# Binding a Cyanophyceae AAA-like domain-containing protein

An arginine projects from one helix of the target, placing a positive charge beside a hydrophobic patch of proline and leucines. The target is an AAA-like domain-containing protein from Cyanophyceae, possibly a single domain of it, and the binder is a helical miniprotein of 85 residues.

Target sequence: MVDGIVKKILILSANPKDTSKQYLIQLHGLSWNDSQVEQLINLVDGHPYLLRVVLYEIARGRITLNRLLETAPTEEGCYSEHLRRHLLNLQEDEELLAAFKRVLAVAQPVDVGNTAAFKLRSMGLVKLRGNSVIPLCDLYRQYFGDRLEVR

Starting binder: SSPLAQLILRVIKIVLKKHPWNEDQFRELLGEMELVTIEPKADALAETGGDPEVEALYEEMFEEVRSEGYEIFEESQKEQEAAAQ

In silico complex, binder last:
Amino acid sequence: MVDGIVKKILILSANPKDTSKQYLIQLHGLSWNDSQVEQLINLVDGHPYLLRVVLYEIARGRITLNRLLETAPTEEGCYSEHLRRHLLNLQEDEELLAAFKRVLAVAQPVDVGNTAAFKLRSMGLVKLRGNSVIPLCDLYRQYFGDRLEVR
Amino acid sequence: SSPLAQLILRVIKIVLKKHPWNEDQFRELLGEMELVTIEPKADALAETGGDPEVEALYEEMFEEVRSEGYEIFEESQKEQEAAAQ
């Protein structure tokens, strides 16, 4: 309710003459410092699509950064549909699923073989580190590690 | 400049500080950042009855982001070139 009230006040307080400038200035969730922005970038490793998803929700006044970071790797977060689609696609290919579980099981890059590595990369789940792979970003490591019961 | 533009520019700056991207990767980021403004712009227009001044301000805001974003990108390229020497 509080977030909804704040969004409504910002929109309704937009006076046509003052409104253009005041409306843009009054977007509540946009007073982040560099440390907060860095936390977001570290979670998604700067990937543009993943940044857009969260910034879009913040710009709409739907969620604060702290709430977003708390919920992002869960089914309650703004990424849940995106992550669920990847999860279902993985579960249709047992060899690929097993390879991805190996990637999630350790902090170091893992050599899963060329075929699995390139398939996982083409799905956007991993990035290459030499002949090995690591998860695309920490968001994926957290979500898939939990959902696939790795650890 | 607007708080939304300032947030987007901070994201661009910190991303490029951490990632030595080429121009194609930067342009992908810039394109995604423009999409961040779509719903807030639509909401503002709906609440102001389609006020053309509101539309113009959102367009000017992102033109500022694009221009300053390229300045940040060009500085990042100079830093990458210096590090390679």

The binder's first helix lies along target Trp32, Val37 and Ile41, while its second crosses Pro48, Leu55 and that arginine, Arg52. Structures and binding changes are computed rather than measured, with each outcome reflecting how a structure prediction model scores the variant's interface.

## Threonine in place of Ile14, glutamine in place of Met61

This variant scores above the start and becomes the best design so far. On the first helix, the smaller, more polar Thr14 keeps target Val37 and Ile41 but leaves Asp34, while binder Lys18 gains a salt bridge to target Asp45. Position 61 makes no steady contact before or after, though neither substitution is tested alone.

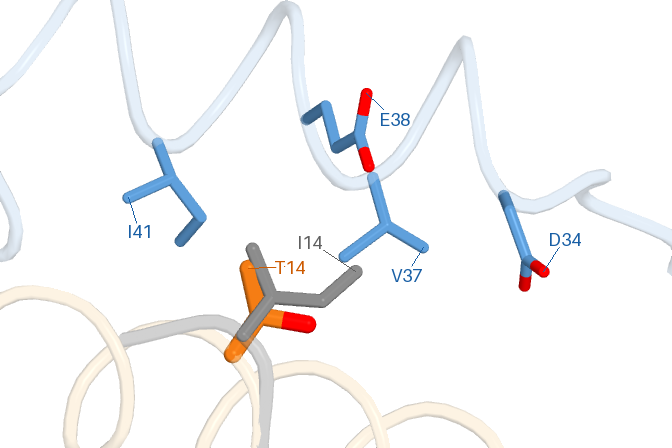
Threonine (orange) in place of binder Ile14 (gray), with target Asp34, Val37, Glu38 and Ile41 (blue). The close-ups each come from a single predicted structure, whose polar contacts are dashed; only those that persist from model to model count as bonds in the text.

## Leucine in place of Arg10, tyrosine in place of Leu29, tryptophan in place of Glu39

The modelled interaction gets much weaker. Binder Arg10 pairs with target Asp34 and hydrogen-bonds to the backbone of Trp32 and Asn33, which leucine cannot do. Trp39 likewise trades a salt bridge with target Arg52 for packing. In the shifted pose, a new hydrogen bond from Tyr29 to the target's Gly46 backbone apparently cannot compensate.

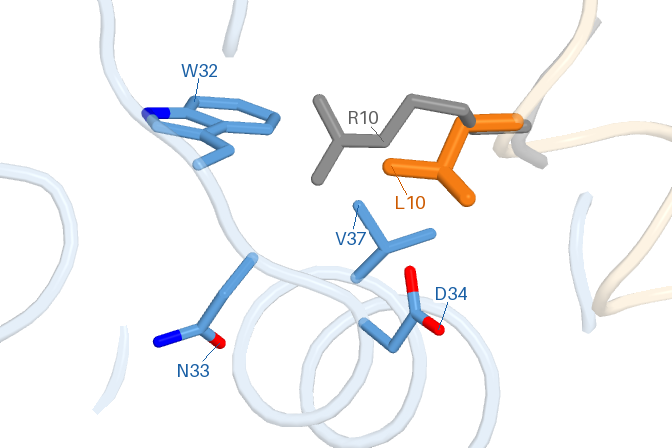
Leucine in place of Arg10 near target Trp32 and Asp34, with the old binder overlaid on the new pose.

## Methionine in place of Arg10, glutamate in place of Tyr58

This pair is far inferior by the score. Met10 touches target Val37 but lacks arginine's polar bonds. On the third helix, position 58 leaves target Leu24 for Ile11 and Ala14. The binder docks differently, and either substitution could be responsible.

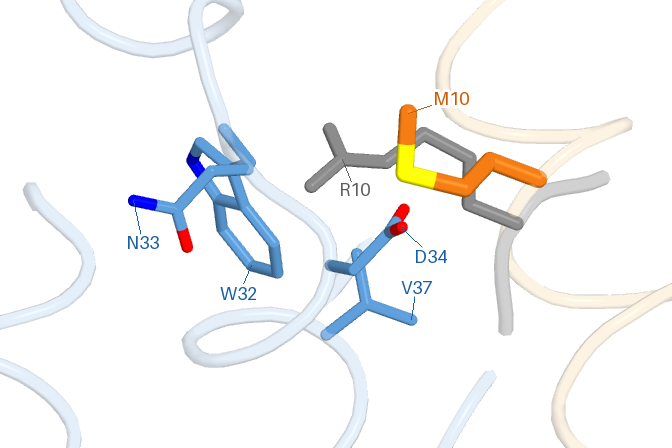
Methionine in place of Arg10, with target Asp34 and Val37.

## Serine in place of Leu7, methionine in place of Leu35

Binding is predicted to weaken sharply. Binder Leu7 rests against target Leu30 and Trp32; serine hydrogen-bonds to the Leu30 backbone but loses the tryptophan as the pose shifts. Met35 preserves packing against target Arg52, so lost hydrophobic bulk at position 7 is the likelier cause.

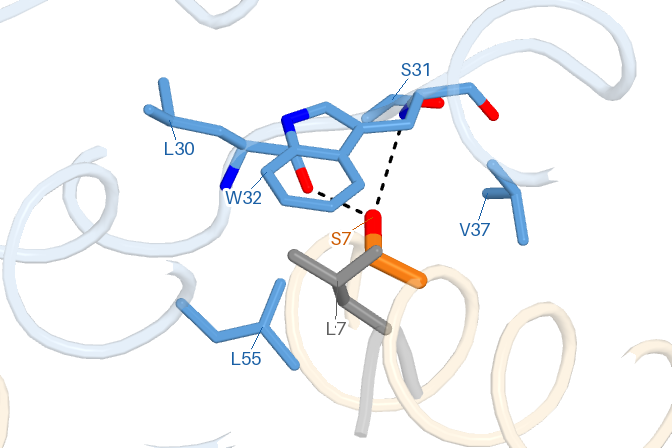
Serine in place of Leu7, beside target Leu30 and Trp32.

## Tyrosine in place of Glu32, glutamate in place of Leu35

The variant scores about level with the best design so far and is not kept. Tyr32 gives up the salt bridge to target Arg52 and adds packing against Tyr49, while Glu35 forms its own bridge to Arg52. Relocating the negative charge along the second helix may offset its removal.

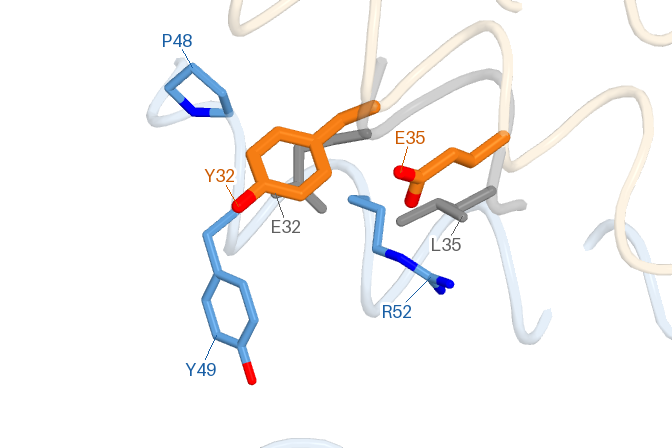
Tyrosine in place of Glu32 and glutamate in place of Leu35, with target Pro48, Tyr49 and Arg52.

## Alanine in place of Pro3, valine in place of Glu39

These substitutions are computed to be unfavorable. Near the binder's amino terminus, Ala3 keeps target Leu30 but exchanges Ile25 for Gly29. Val39 contacts target Tyr56 and Arg60, yet cannot pair with Arg52 as glutamate does. Their separate effects are unresolved.

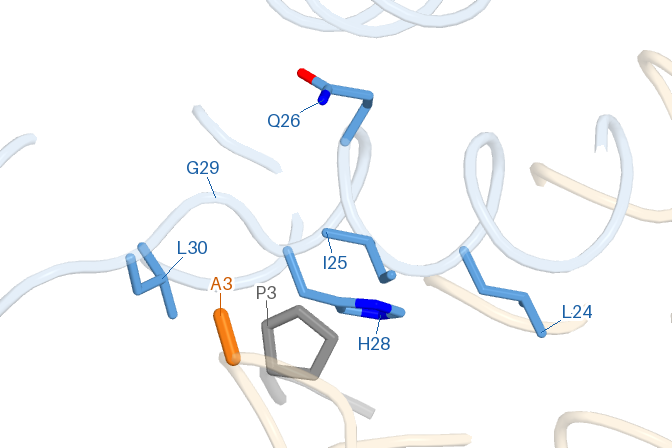
Alanine in place of Pro3, near target Ile25, Gly29 and Leu30.

## Phenylalanine in place of Arg10, lysine in place of Glu53

Predicted binding is essentially unchanged, and neither substitution carries forward. Phe10 loses arginine's polar bonds but lies against target Trp32, Asp34 and Val37; position 53 still has no steady partner. Aromatic packing may therefore stand in for the charged interactions at position 10.

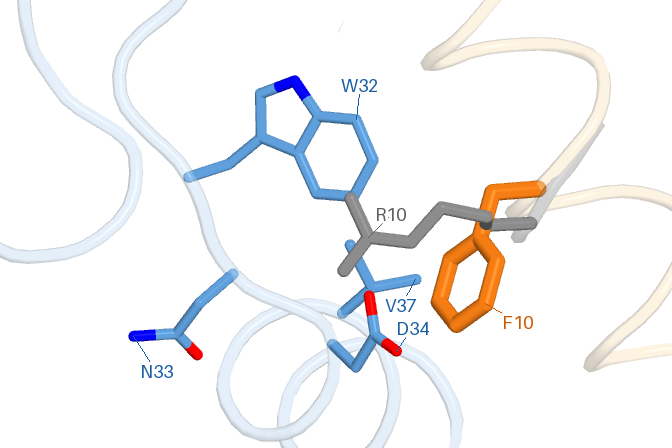
Phenylalanine in place of Arg10, with target Trp32, Asp34 and Val37.

## Asparagine in place of Thr14, arginine in place of Lys18, methionine in place of Glu39

The modelled interaction gets stronger, and all three substitutions carry forward. Where binder Lys18 pairs only with target Asp45, arginine's broad guanidinium group also bridges to Glu38 and hydrogen-bonds to Asn42, and the side chain packs against Ile41. This plausibly outweighs Asn14 losing target Ile41, and Met39 losing the bridge to target Arg52 while retaining Tyr56.

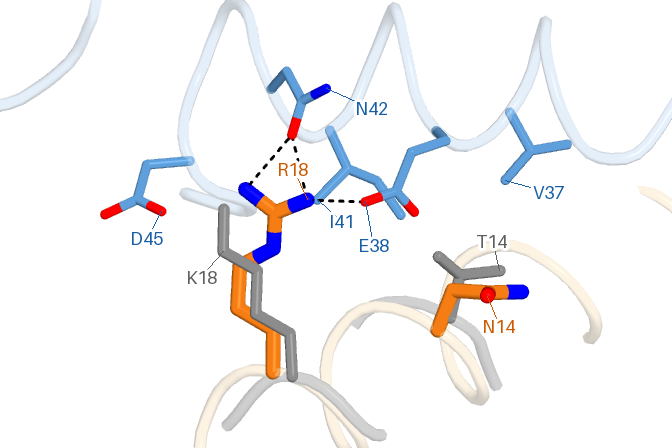
Arginine in place of Lys18 and asparagine in place of Thr14, with target Glu38, Ile41, Asn42 and Asp45.

## Proline in place of Ala5, isoleucine in place of Asn14

This variant scores below the best design so far. Ile14 adds packing against target Glu38 and Ile41, but the pose shifts and binder Arg18 loses its bridge to target Asp45. Pro5 has no steady target contact; lacking a backbone amide hydrogen, it might disturb the first helix.

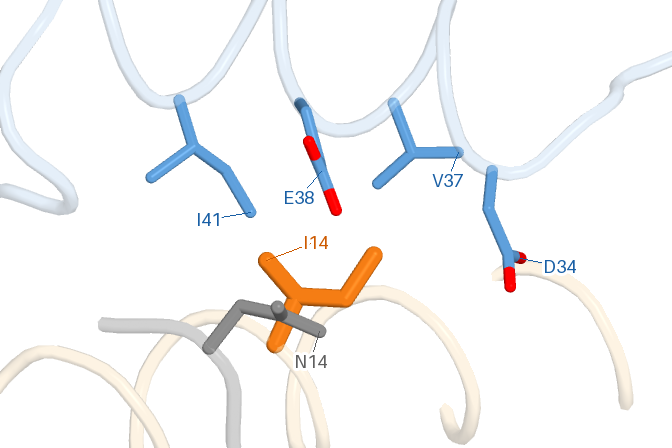
Isoleucine in place of Asn14, beside target Val37, Glu38 and Ile41.

## Alanine in place of Leu7, methionine in place of Val15, tyrosine in place of Met33

The combination is computed to be highly unfavorable. Beforehand, Leu7 meets target Trp32, Val15 meets target Ile41 and Gly46, and Met33 meets target Leu51, Arg52 and Leu55. Shrinking one side chain and enlarging two may spoil this fit, but no reliable pose emerges to confirm it.

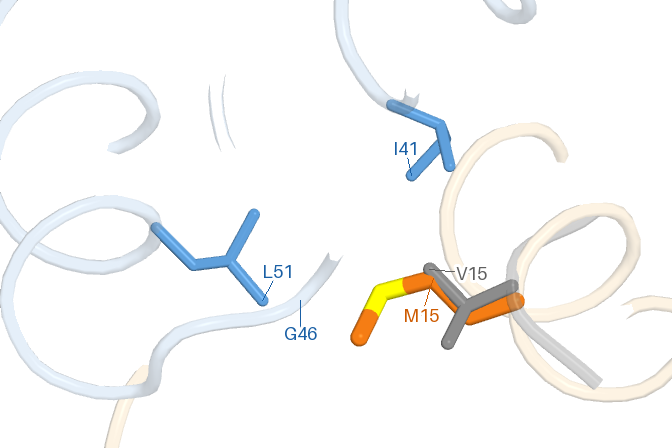
Methionine in place of Val15, with target Ile41, Gly46 and Leu51.

## Lysine in place of Arg10, asparagine in place of Val11, tryptophan in place of Met39

Predicted binding weakens greatly. The binder's placement is uncertain, so only the old contacts offer clues. Asn11 puts a polar amide where valine touches target Leu51, Lys10 may not reproduce arginine's hydrogen bonds, and Trp39 adds bulk beside target Tyr56.

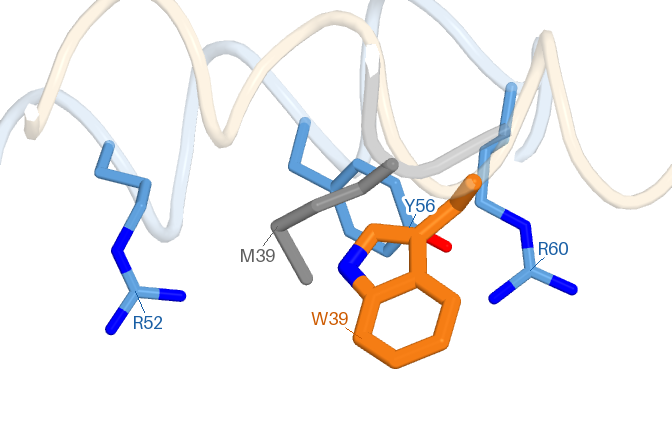
Tryptophan in place of Met39, overlaid on the earlier pose with target Arg52, Tyr56 and Arg60.

## Lysine in place of Leu4, leucine in place of Met33, glutamine in place of Met39

This variant is far inferior by the score. Leu4, against target Leu30 and Ala59, becomes charged; Met39, against target Tyr56, becomes polar; and the flexible Met33 becomes branched. Each could impair hydrophobic packing, though the new pose is too uncertain to tell.

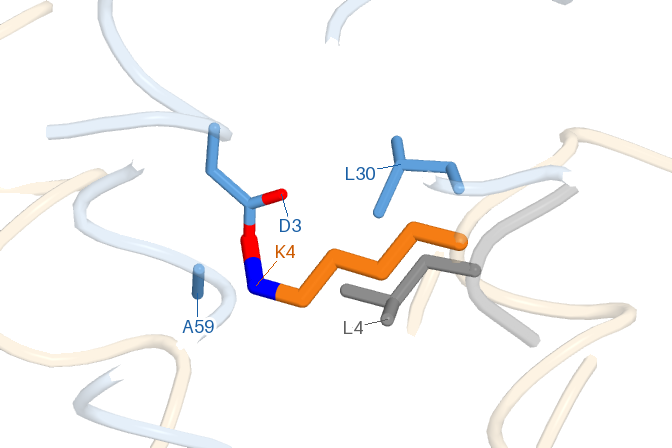
Lysine in place of Leu4, near target Leu30 and Ala59.

## Threonine in place of Val36, valine in place of Leu57

The modelled interaction gets much weaker. Thr36 retains target Arg52 and Leu55, and Val57 meets target Leu24 where leucine only grazes the target. Modest losses, including binder Met33's contact with target Arg52, hardly explain the drop. Burying threonine's hydroxyl is one possible cost.

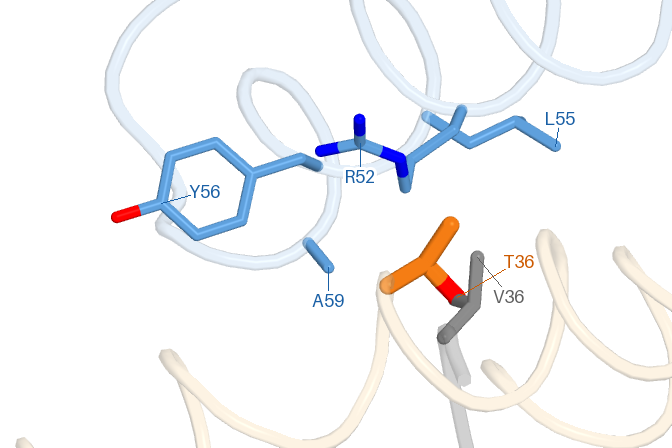
Threonine in place of Val36, with target Arg52 and Leu55.

## Valine in place of Leu4, arginine in place of His19, isoleucine in place of Asp51

This variant scores far below the best design so far. The shorter Val4 scarcely reaches target Leu30 and Ala59. In the binder's loops, Ile51 has no steady partner, and Arg19 keeps the backbone hydrogen bond to target Asp45 but loses the side-chain one. Binder Arg18 also releases Asp45, suggesting that both ends of the first helix loosen.

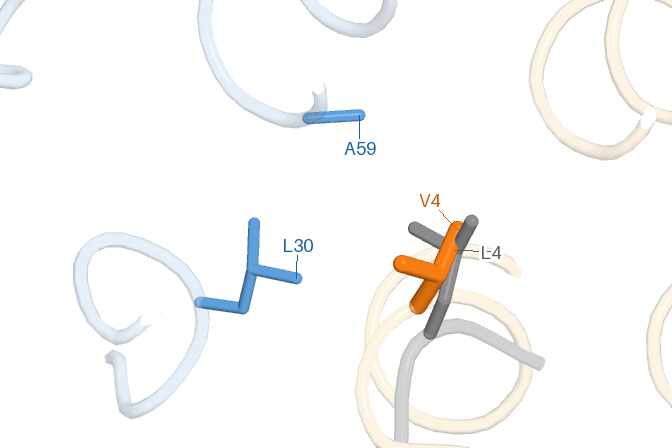
Valine in place of Leu4, beside target Leu30 and Ala59.

## Threonine in place of Asn14, valine in place of Pro40

The pair is predicted to strengthen binding, and both are kept. Thr14 regains target Ile41, while Val40 touches target Tyr56 as proline does. Removing proline may regularize the second helix. The shifted pose brings binder Leu7 onto target Leu55 and binder Val36 onto target Tyr56, although binder Arg18 loses target Asp45.

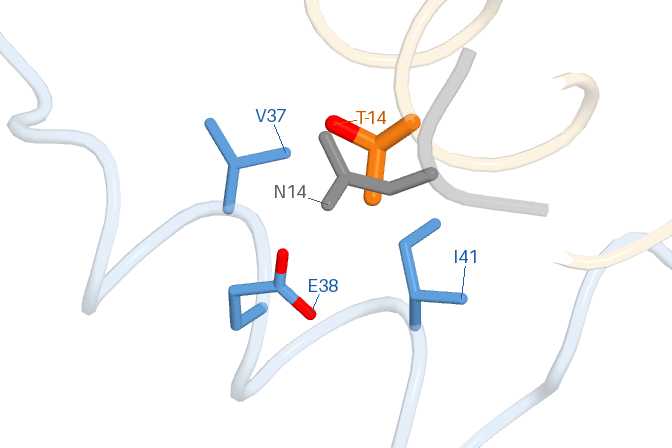
Threonine in place of Asn14, with target Val37, Glu38 and Ile41.

## Lysine in place of Arg18, alanine in place of Val36

The result is inferior by the score. Lys18 still hydrogen-bonds to target Asn42 but loses Glu38 and Ile41. Ala36 leaves target Leu55 and only brushes Arg52 and Tyr56. Either loss of reach could matter.

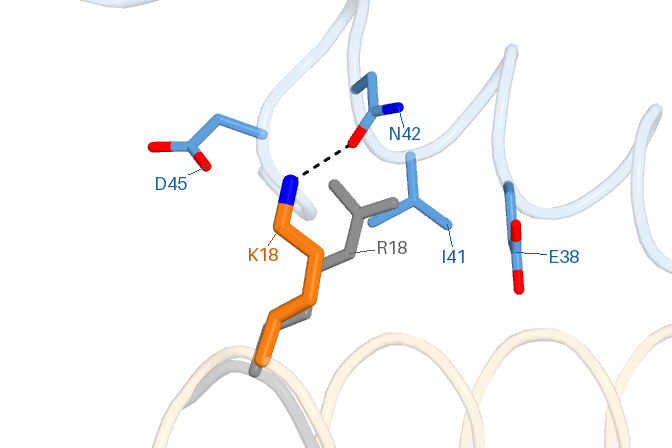
Lysine in place of Arg18, near target Glu38, Ile41 and Asn42.

## Lysine in place of both Leu29 and Glu32

These substitutions are computed to be strongly unfavorable. Lys29 loses leucine's contact with target Pro48, and the charge reversal at position 32 removes the bridge to target Arg52. Repulsion from that arginine may contribute to the shift in pose.

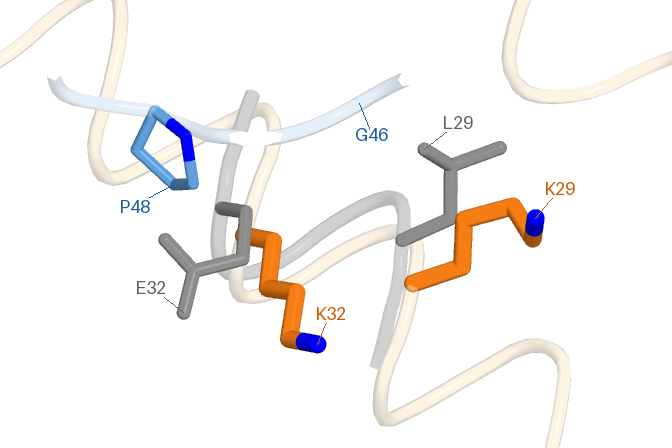
Lysines in place of Leu29 and Glu32 near target Gly46 and Pro48, with the old binder overlaid on the new pose.

## Lysine in place of Leu7, valine in place of Leu57

Binding is predicted to weaken greatly. Lys7 keeps target Trp32 but loses Leu55, and binder Arg10 loses its hydrogen bond to the Trp32 backbone. Charge probably suits this hydrophobic patch poorly. However, Val57, which keeps target Leu24 but loses Lys21, also appears in an earlier low-scoring variant and may contribute.

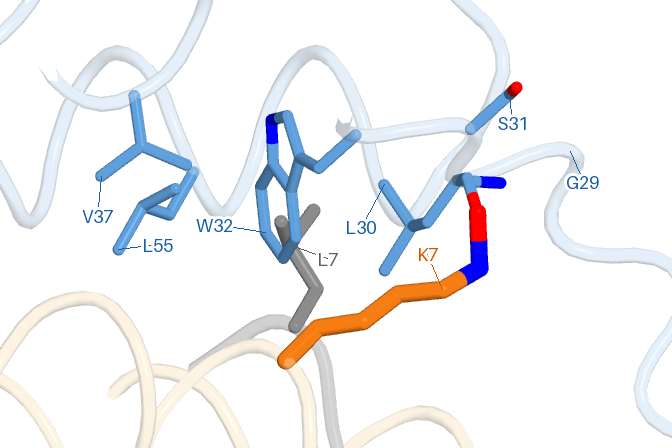
Lysine in place of Leu7, with target Trp32 and Leu55.

## What this target wants from a binder

The best design overall scores far above the start and carries Thr14, Arg18, Met39, Val40 and Gln61.

Final binder: SSPLAQLILRVIKTVLKRHPWNEDQFRELLGEMELVTIMVKADALAETGGDPEVEALYEEQFEEVRSEGYEIFEESQKEQEAAAQ

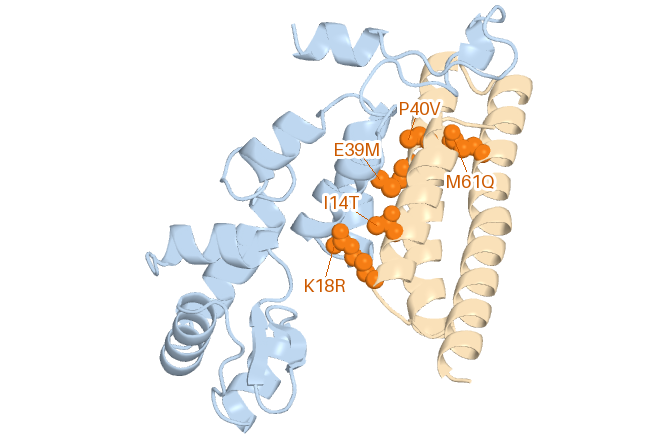
The final complex, with the target pale blue, the binder pale orange and the substituted side chains as orange spheres.

The predictions favor a hydrophobic binder face: Leu4, Leu7 and Val11 against target Leu30, Trp32 and Leu51, and binder Leu29, Met33, Val36, Met39 and Val40 along target Pro48 to Tyr56. Threonine at binder position 14 suits target Val37 and Ile41.

Around this face they favor complementary polar groups: Arg18 for target Glu38 and Asn42, His19 for target Asp45, and a glutamate at position 32, or perhaps 35, for target Arg52. Arg10 complements target Asp34, though phenylalanine appears tolerated there.

They disfavor small or charged residues at binder positions 4 and 7, smaller or polar ones at 36, and lysines facing target Pro48 and Arg52. Because every variant combines substitutions, each of these preferences remains an inference.